The site on this target, a DUF3168 domain-containing protein from Ruminococcus, poses a problem of mixed chemistry. Aliphatic and aromatic side chains lie exposed on its strands and loops, among charges of both signs. A partner has to cover the greasy parts without stranding the polar groups beside them. Every structure here, and every gain or loss in binding, is computed rather than measured.

The target sequence: MSVLSKNLFTSIVGMFNEIIPAYFEDAAQDNEPIYCVINSPIRTGITDEDAELIAFYVDVYGNDKLFDNGEDIIDVCDNLRNRLNKSIIKALQLSGHLNFEKETPLQEAEFDINHRRQEWTARVFYYNKEGD

The starting design, a 94-residue minibinder: SEKFFKNVKDDIKDFDNFDLAVEFAEHSFENLVNVLKKEGDGERAEKILEEAKKEFEELAEEYKEKGGDDEEVLEEFKEKFMELMKKYIKKLSQ

The binder approaches mainly with its first two helices. Each step mutates the incumbent, the best design so far, and is compared with it.

## Step 1: F24L

With F24L, predicted binding is weaker. Phe24, on the binder's second helix, rests against target Ile88, whereas the leucine variant cannot be placed reliably. Leucine is hydrophobic too, so the inference is that the ring's size or flat shape matters.

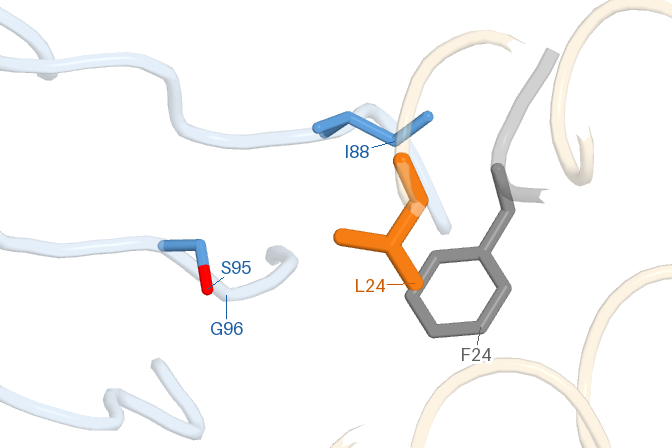
F24L beside target Ile88, Ser95 and Gly96, with the old side chain in gray, the new in orange and target residues in blue. These views use one predicted model apiece and draw its polar contacts as dashes; the text goes by what most predictions agree on, which may be fewer bonds.

## Step 2: D14T, K38R, E39R

Together, D14T, K38R and E39R are disfavored by the calculation. Binder Asp14 hydrogen-bonds to target His97 and pairs with Arg123, while binder Lys38 bonds to target Gln93 and binder Glu39 grazes target Lys129. No dependable pose emerges. Removing acids near basic target residues may be the cost.

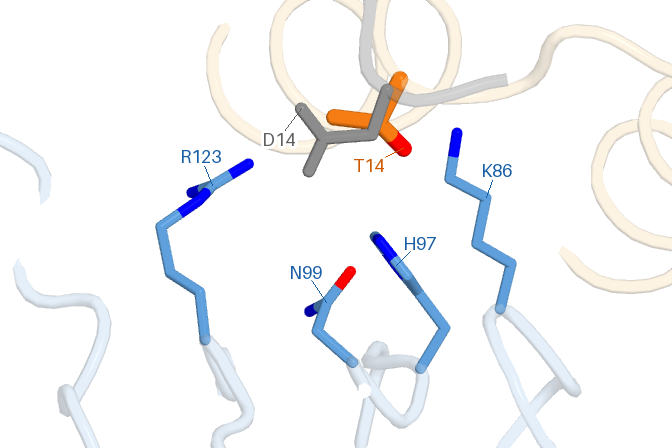
D14T with target Lys86, His97, Asn99 and Arg123.

## Step 3: N7L, D10E, F15L

The set N7L, D10E and F15L is predicted to diminish binding. Binder Asn7 hydrogen-bonds to the backbone of target Glu49, which a leucine side chain cannot do. D10E keeps a negative charge near that glutamate, and F15L alters a loop residue lying on target Lys86 and His97. The variant's placement is uncertain, leaving the cause open.

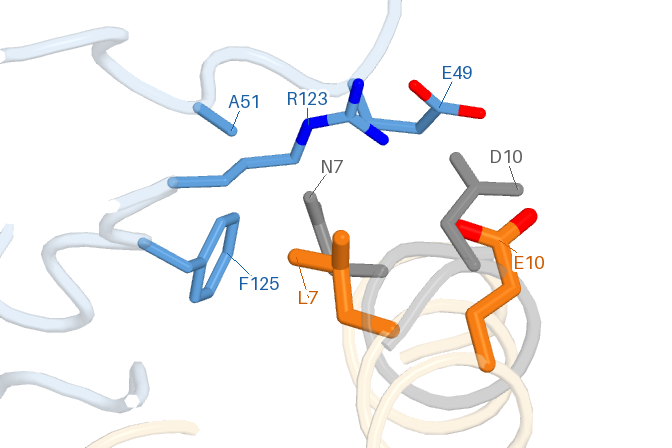
N7L and D10E near target Glu49, Arg123 and Phe125.

## Step 4: D14V, F15Q, H27L

Predicted binding is weaker with D14V, F15Q and H27L. Valine cannot reproduce the polar bonds from binder Asp14 to target His97 and Arg123. The other mutations remove rings that cover target Lys86, His97 and Ile88. Any could contribute, and the model offers no trustworthy arrangement to inspect.

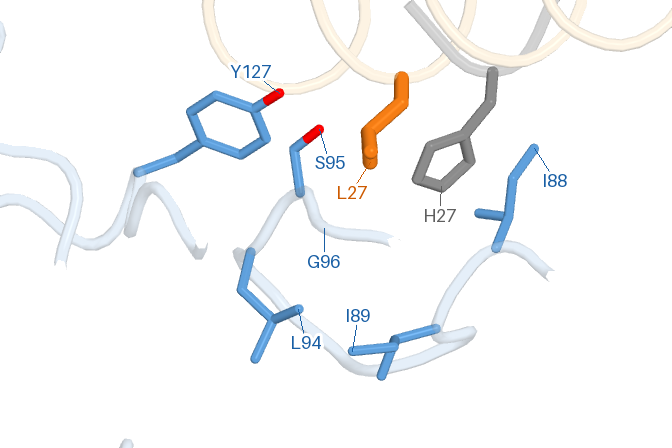
H27L, overlaid on the earlier pose, near target Ile88, Leu94 and Ser95.

## Step 5: K3E, D10A, N31Y

Combining K3E, D10A and N31Y is predicted to be deleterious. Binder Lys3 forms a salt bridge with target Asp50, so reversing its charge plausibly outweighs any relief from removing binder Asp10 beside target Glu49. N31Y also enlarges a residue bonded to target Tyr127. How the variant docks is unresolved.

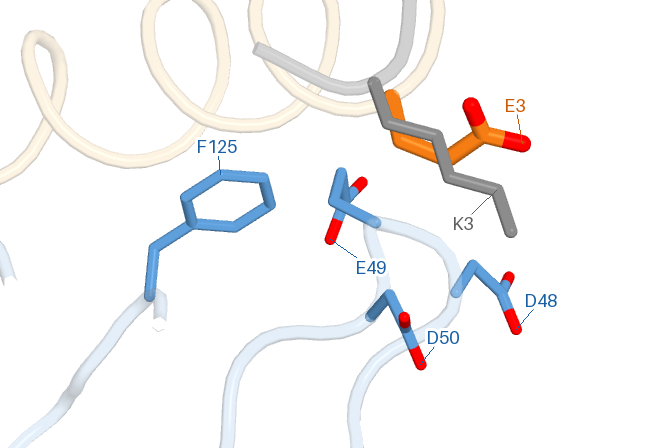
K3E facing target Asp48, Glu49 and Asp50.

## Step 6: F4Y, K6L, N31R

The calculation disfavors F4Y, K6L and N31R as a group. Binder Phe4 and Asn31 both touch target Tyr127, and binder Lys6 lies against target Glu49. Crowding the tyrosine or losing a positive charge by the glutamate could hurt, but the pose is too doubtful to say.

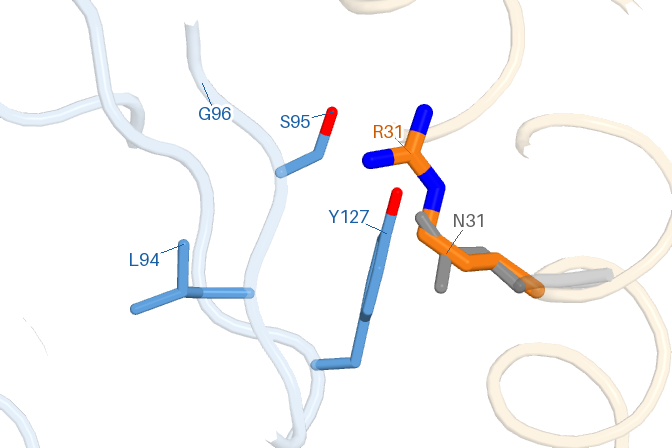
N31R, superposed on the earlier pose, near target Leu94, Ser95 and Tyr127.

## Step 7: K3R, K6R, L32M

With K3R, K6R and L32M, predicted binding is stronger. Binder Arg3 keeps the salt bridge to target Asp50 and shifts its packing to Glu49, with which binder Arg6 now forms a salt bridge. Arginine's broad guanidinium group probably suits this acidic pair. Binder Met32 reaches target Tyr127, where leucine had no steady contact.

Nearby, binder Asn7 gains hydrogen bonds to target Arg123, while binder Asp14 loses its bridge to it and binder Asn31 leaves target Tyr127. The three mutations carry forward, their individual shares unknown.

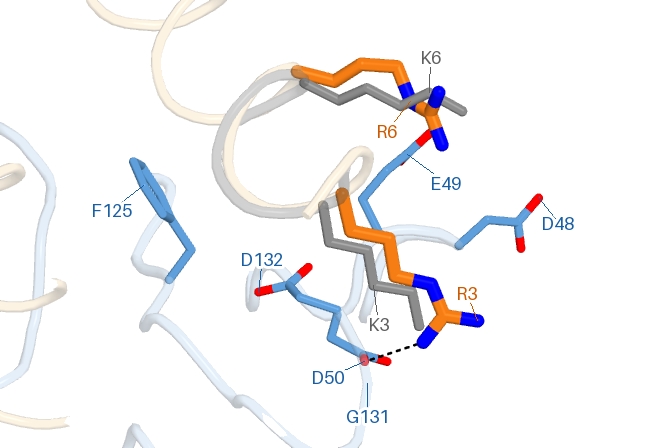
K3R and K6R beside target Asp48, Glu49 and Asp50.

## Step 8: R3K, D11E, F15L

R3K, D11E and F15L are jointly predicted to diminish binding. The first undoes an arginine facing target Asp50, the second lengthens an acid bonded to target His97 and Arg123, and the third shrinks the cover over target Ile88. Each is conservative, yet the variant has no well-defined pose, and the contacts single out no cause.

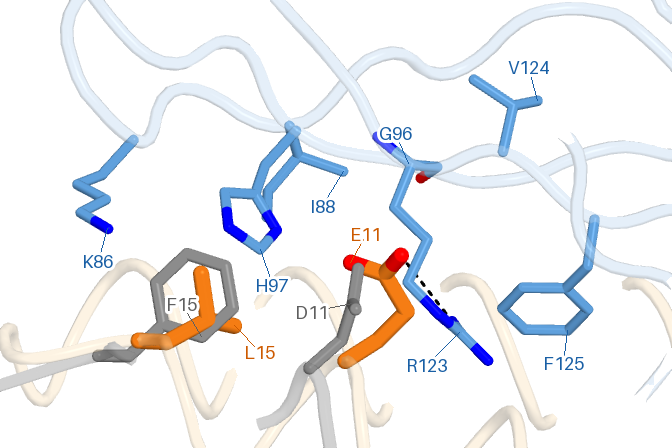
D11E and F15L near target Ile88, His97 and Arg123.

## Step 9: N31V

N31V is predicted to be beneficial. In the incumbent, binder Asn31 hydrogen-bonds to target Ser95 and the backbone of Gln93 and Leu94. Valine gives these up and simply packs against Gln93. Elsewhere, binder Asn34 engages target Leu92 and binder Ser1 bonds to the backbone of target Lys129, while binder Ser28 loses its bond to target Ser95.

This lone mutation earns the credit and is kept. Perhaps a compact nonpolar residue seats the helix better, since burying an amide costs hydration that its hydrogen bonds may not repay.

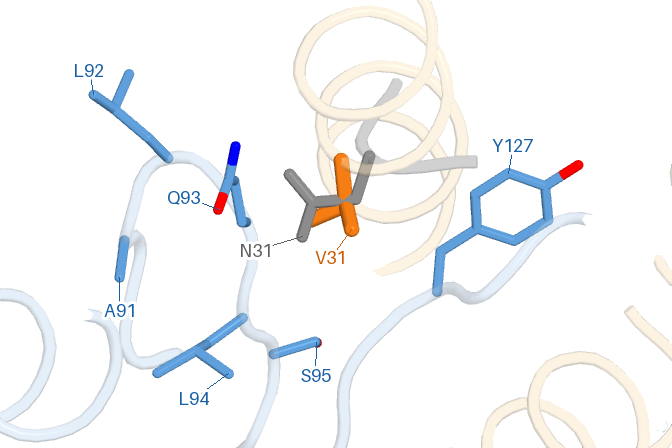
N31V against target Gln93, Leu94 and Ser95.

## Step 10: D11Q, F24L, S28A

Predicted binding is much weaker with D11Q, F24L and S28A. Binder Gln11 bonds to target Ser95 and His97 but loses aspartate's bridge to Arg123. Binder Leu24 retains target Ile88 without reaching Phe125, echoing step 1. Binder position 28 has no steady contact either way, and binder Ser1 loses its bonds to the target's tail.

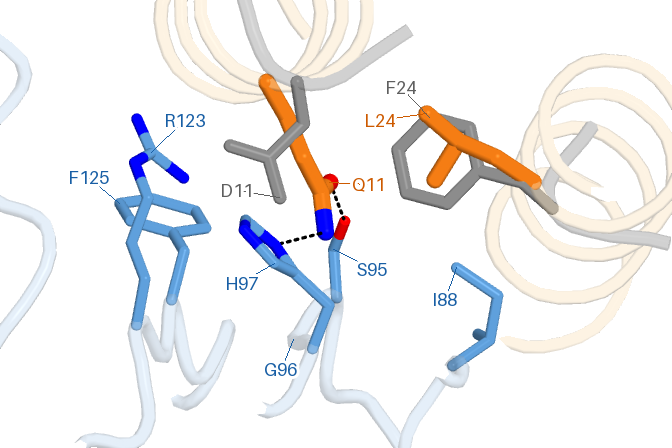
D11Q and F24L near target Ile88, His97, Arg123 and Phe125.

## Step 11: D10E, D11Q, F24L

The trio D10E, D11Q and F24L is disfavored by the calculation. Binder Gln11 and Leu24 behave as before, and binder Glu10 brings its charge against target Glu49. Binder Asp14 and Phe15 pick up target Lys86, apparently without compensating. F24L remains a suspect, having been disfavored on its own.

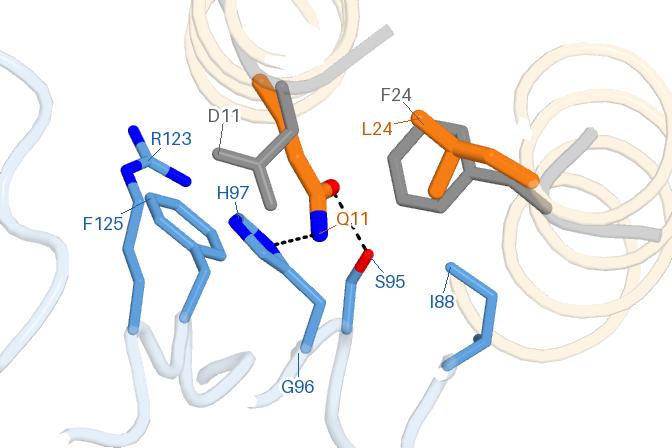
D11Q and F24L with target Ile88, Ser95, His97 and Phe125.

## Step 12: F15L, F24L, V35A

F15L, F24L and V35A are predicted to be strongly deleterious. All three shrink a binder side chain, and each sheds a target neighbor: Leu15 loses His97, Leu24 loses Phe125 and Ala35 loses Gln93. The simplest reading is a cumulative loss of packing.

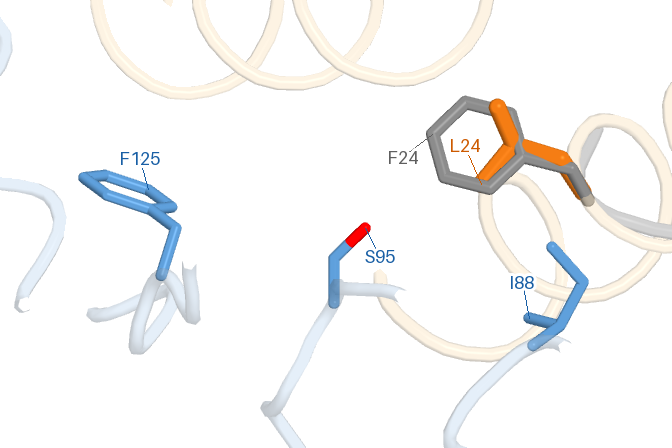
F24L beside target Ile88, Ser95 and Phe125.

## Step 13: S1Y, F4M, L36F

With S1Y, F4M and L36F, predicted binding is far weaker. Binder Ser1 bonds to target Asn128, Lys129 and Asp132, binder Phe4 lies along target Phe125, Tyr126 and Tyr127, and binder Leu36 touches target Tyr127 and Lys129. The variant docks without confidence, possibly because it removes a fitted ring and adds bulk nearby.

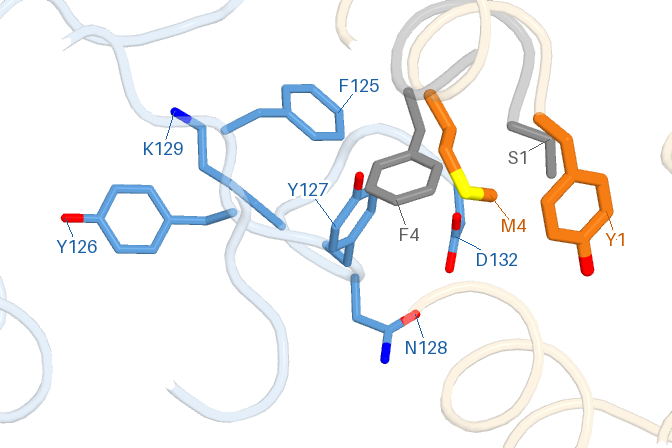
S1Y and F4M along target Phe125, Tyr127, Lys129 and Asp132.

## Step 14: R3Y, R6F, V31L

The calculation strongly disfavors R3Y, R6F and V31L. Neutral aromatics cannot replace the binder arginines' salt bridges to target Asp50 and Glu49, a likely cost. Leucine also adds bulk against target Gln93, though with no reliable pose its effect is unknown.

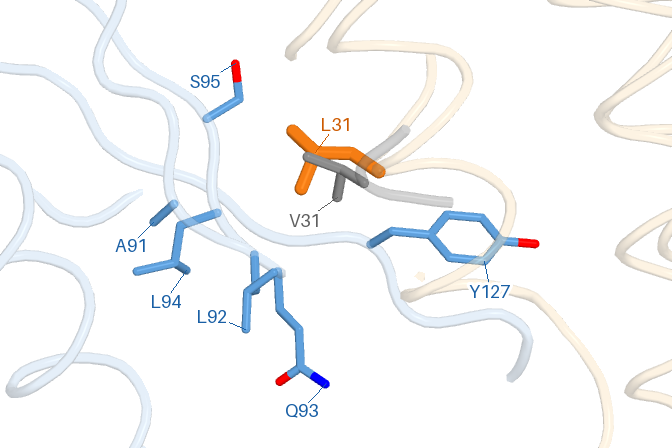
V31L, laid onto the earlier pose, near target Gln93, Leu94 and Tyr127.

## Step 15: E2R, D10E, D11R

E2R, D10E and D11R are predicted to diminish binding sharply. Binder Glu2 contacts target Asp132, and binder Asp10 only brushes target Arg123. Binder Asp11 pairs with that arginine, so D11R plausibly turns attraction into repulsion. The complex is too uncertain to confirm this.

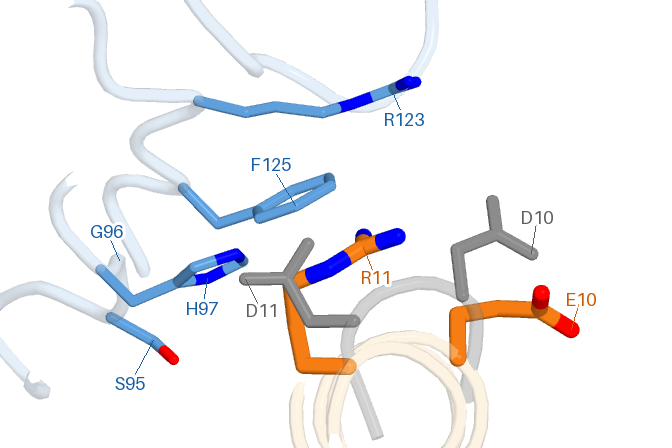
D11R and D10E near target His97, Arg123 and Phe125.

## Step 16: D11Q, F15L, M85T

The combination D11Q, F15L and M85T is predicted to boost binding. Binder Gln11 hydrogen-bonds to both the side chain and backbone of target His97 and packs against Arg123. The salt bridge to Arg123 passes to binder Asp10, despite its closeness to target Glu49. Binder Leu15 keeps target Ile88 and His97 and adds Lys86. Binder position 85, on the fourth helix, has no steady contact before or after.

All three are retained. D11Q and F15L each appeared in disfavored sets, so context evidently matters. Here Phe24 is intact, unlike in the earlier D11Q variants, although an indirect effect of M85T cannot be excluded.

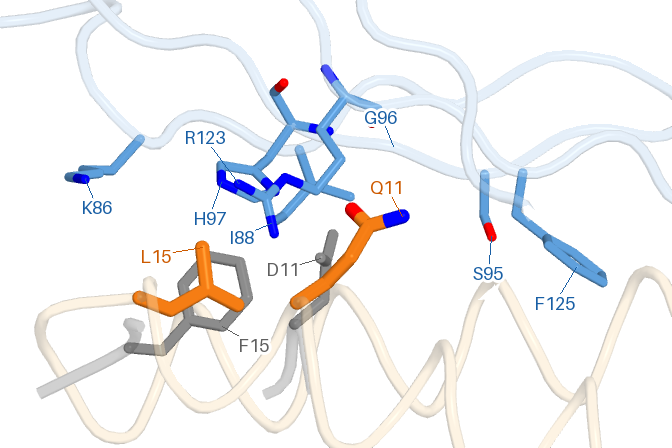
D11Q and F15L with target Lys86, Ile88, His97 and Arg123.

## Step 17: N7Y, D10W, V31L

Predicted binding is much weaker after N7Y, D10W and V31L. Binder Asn7 sits on target Phe125, binder Asp10 pairs with target Arg123, and binder Val31 touches target Gln93 and Tyr127. Enlarging all three may overfill the interface while sacrificing a salt bridge, and no convincing pose results.

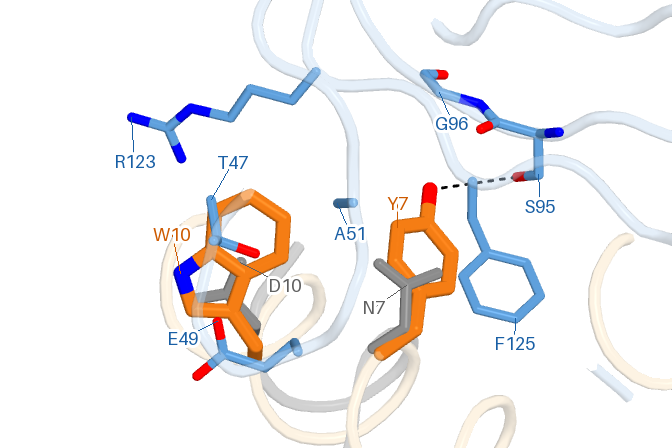
N7Y and D10W near target Glu49, Arg123 and Phe125.

## Step 18: L20N, F29L, V35N

L20N, F29L and V35N are favored by the calculation. Binder Asn20 still packs on target Ile88 and exchanges leucine's packing on Lys86 for a hydrogen bond to its backbone, a sensible use of an exposed strand. Binder Asn35 touches target Tyr127, which valine no longer steadily reached, while binder position 29 stays out of contact. Binder Phe4 also regains target Phe125 and Tyr126. The mutations join the incumbent and share the credit.

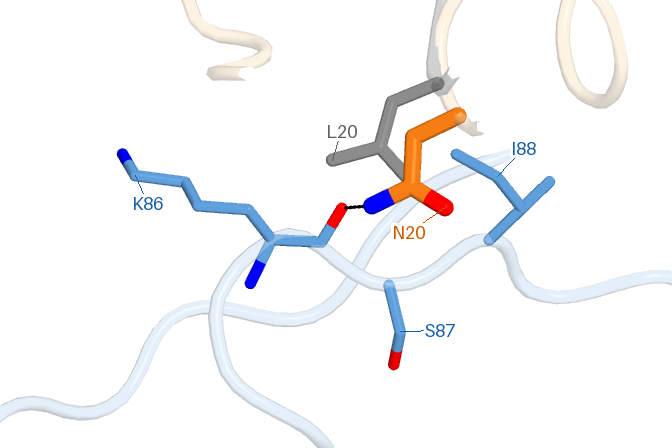
L20N beside target Lys86, Ser87 and Ile88.

## Step 19: S1A, F4G, L15A

S1A, F4G and L15A are predicted to be highly deleterious. The binder's first residue hardly touches the target in either form. Binder Gly4, however, only skims the target's aromatic stretch, and binder Ala15 loses target Ile88 and His97. Lost hydrophobic cover is the likely explanation, and glycine may also loosen the helix.

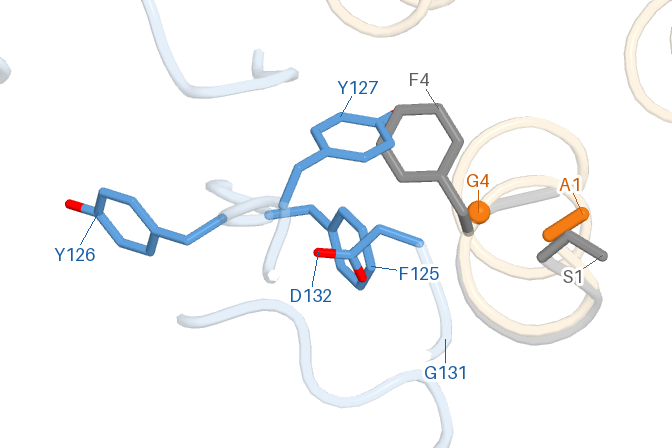
F4G and S1A near target Phe125, Tyr126, Tyr127 and Asp132.

## The design and its site

The best design comes from step 18. It has a confidently modelled interface and far stronger predicted binding than the start, and carries K3R, K6R, D11Q, F15L, L20N, F29L, N31V, L32M, V35N and M85T.

Its sequence: SERFFRNVKDQIKDLDNFDNAVEFAEHSLEVMVNNLKKEGDGERAEKILEEAKKEFEELAEEYKEKGGDDEEVLEEFKEKFMELTKKYIKKLSQ

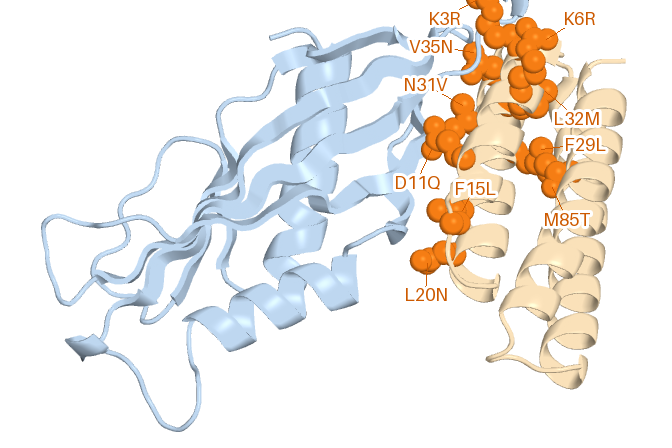
The final complex, with the target pale blue, the binder pale orange and side chains that differ from the start as orange spheres.

The predictions favor a hydrophobic center: binder Phe4 along target Phe125, Tyr126 and Tyr127, Phe24 spanning target Ile88 and Phe125, Leu15 over target Ile88 and His97, and Met32 on target Tyr127. A compact valine suits binder position 31, beside target Gln93. Only positions 24 and 31 were tested alone, so the other preferences are more tentative.

Around that center, the calculation favors matched polar groups. Binder Arg3 and Arg6 meet target Asp50 and Glu49, while binder Asp14, Glu23 and Glu39 meet target Lys86, Lys90 and Lys129. Amides at binder positions 7, 11 and 20 bond to the target backbone at Glu49, His97 and Lys86, respectively.

On these predictions, the things to avoid are trimming the rings at binder positions 4 and 24, removing positive charge at 3 and 6, placing it at 11, and adding bulky side chains at 7, 10 and 31.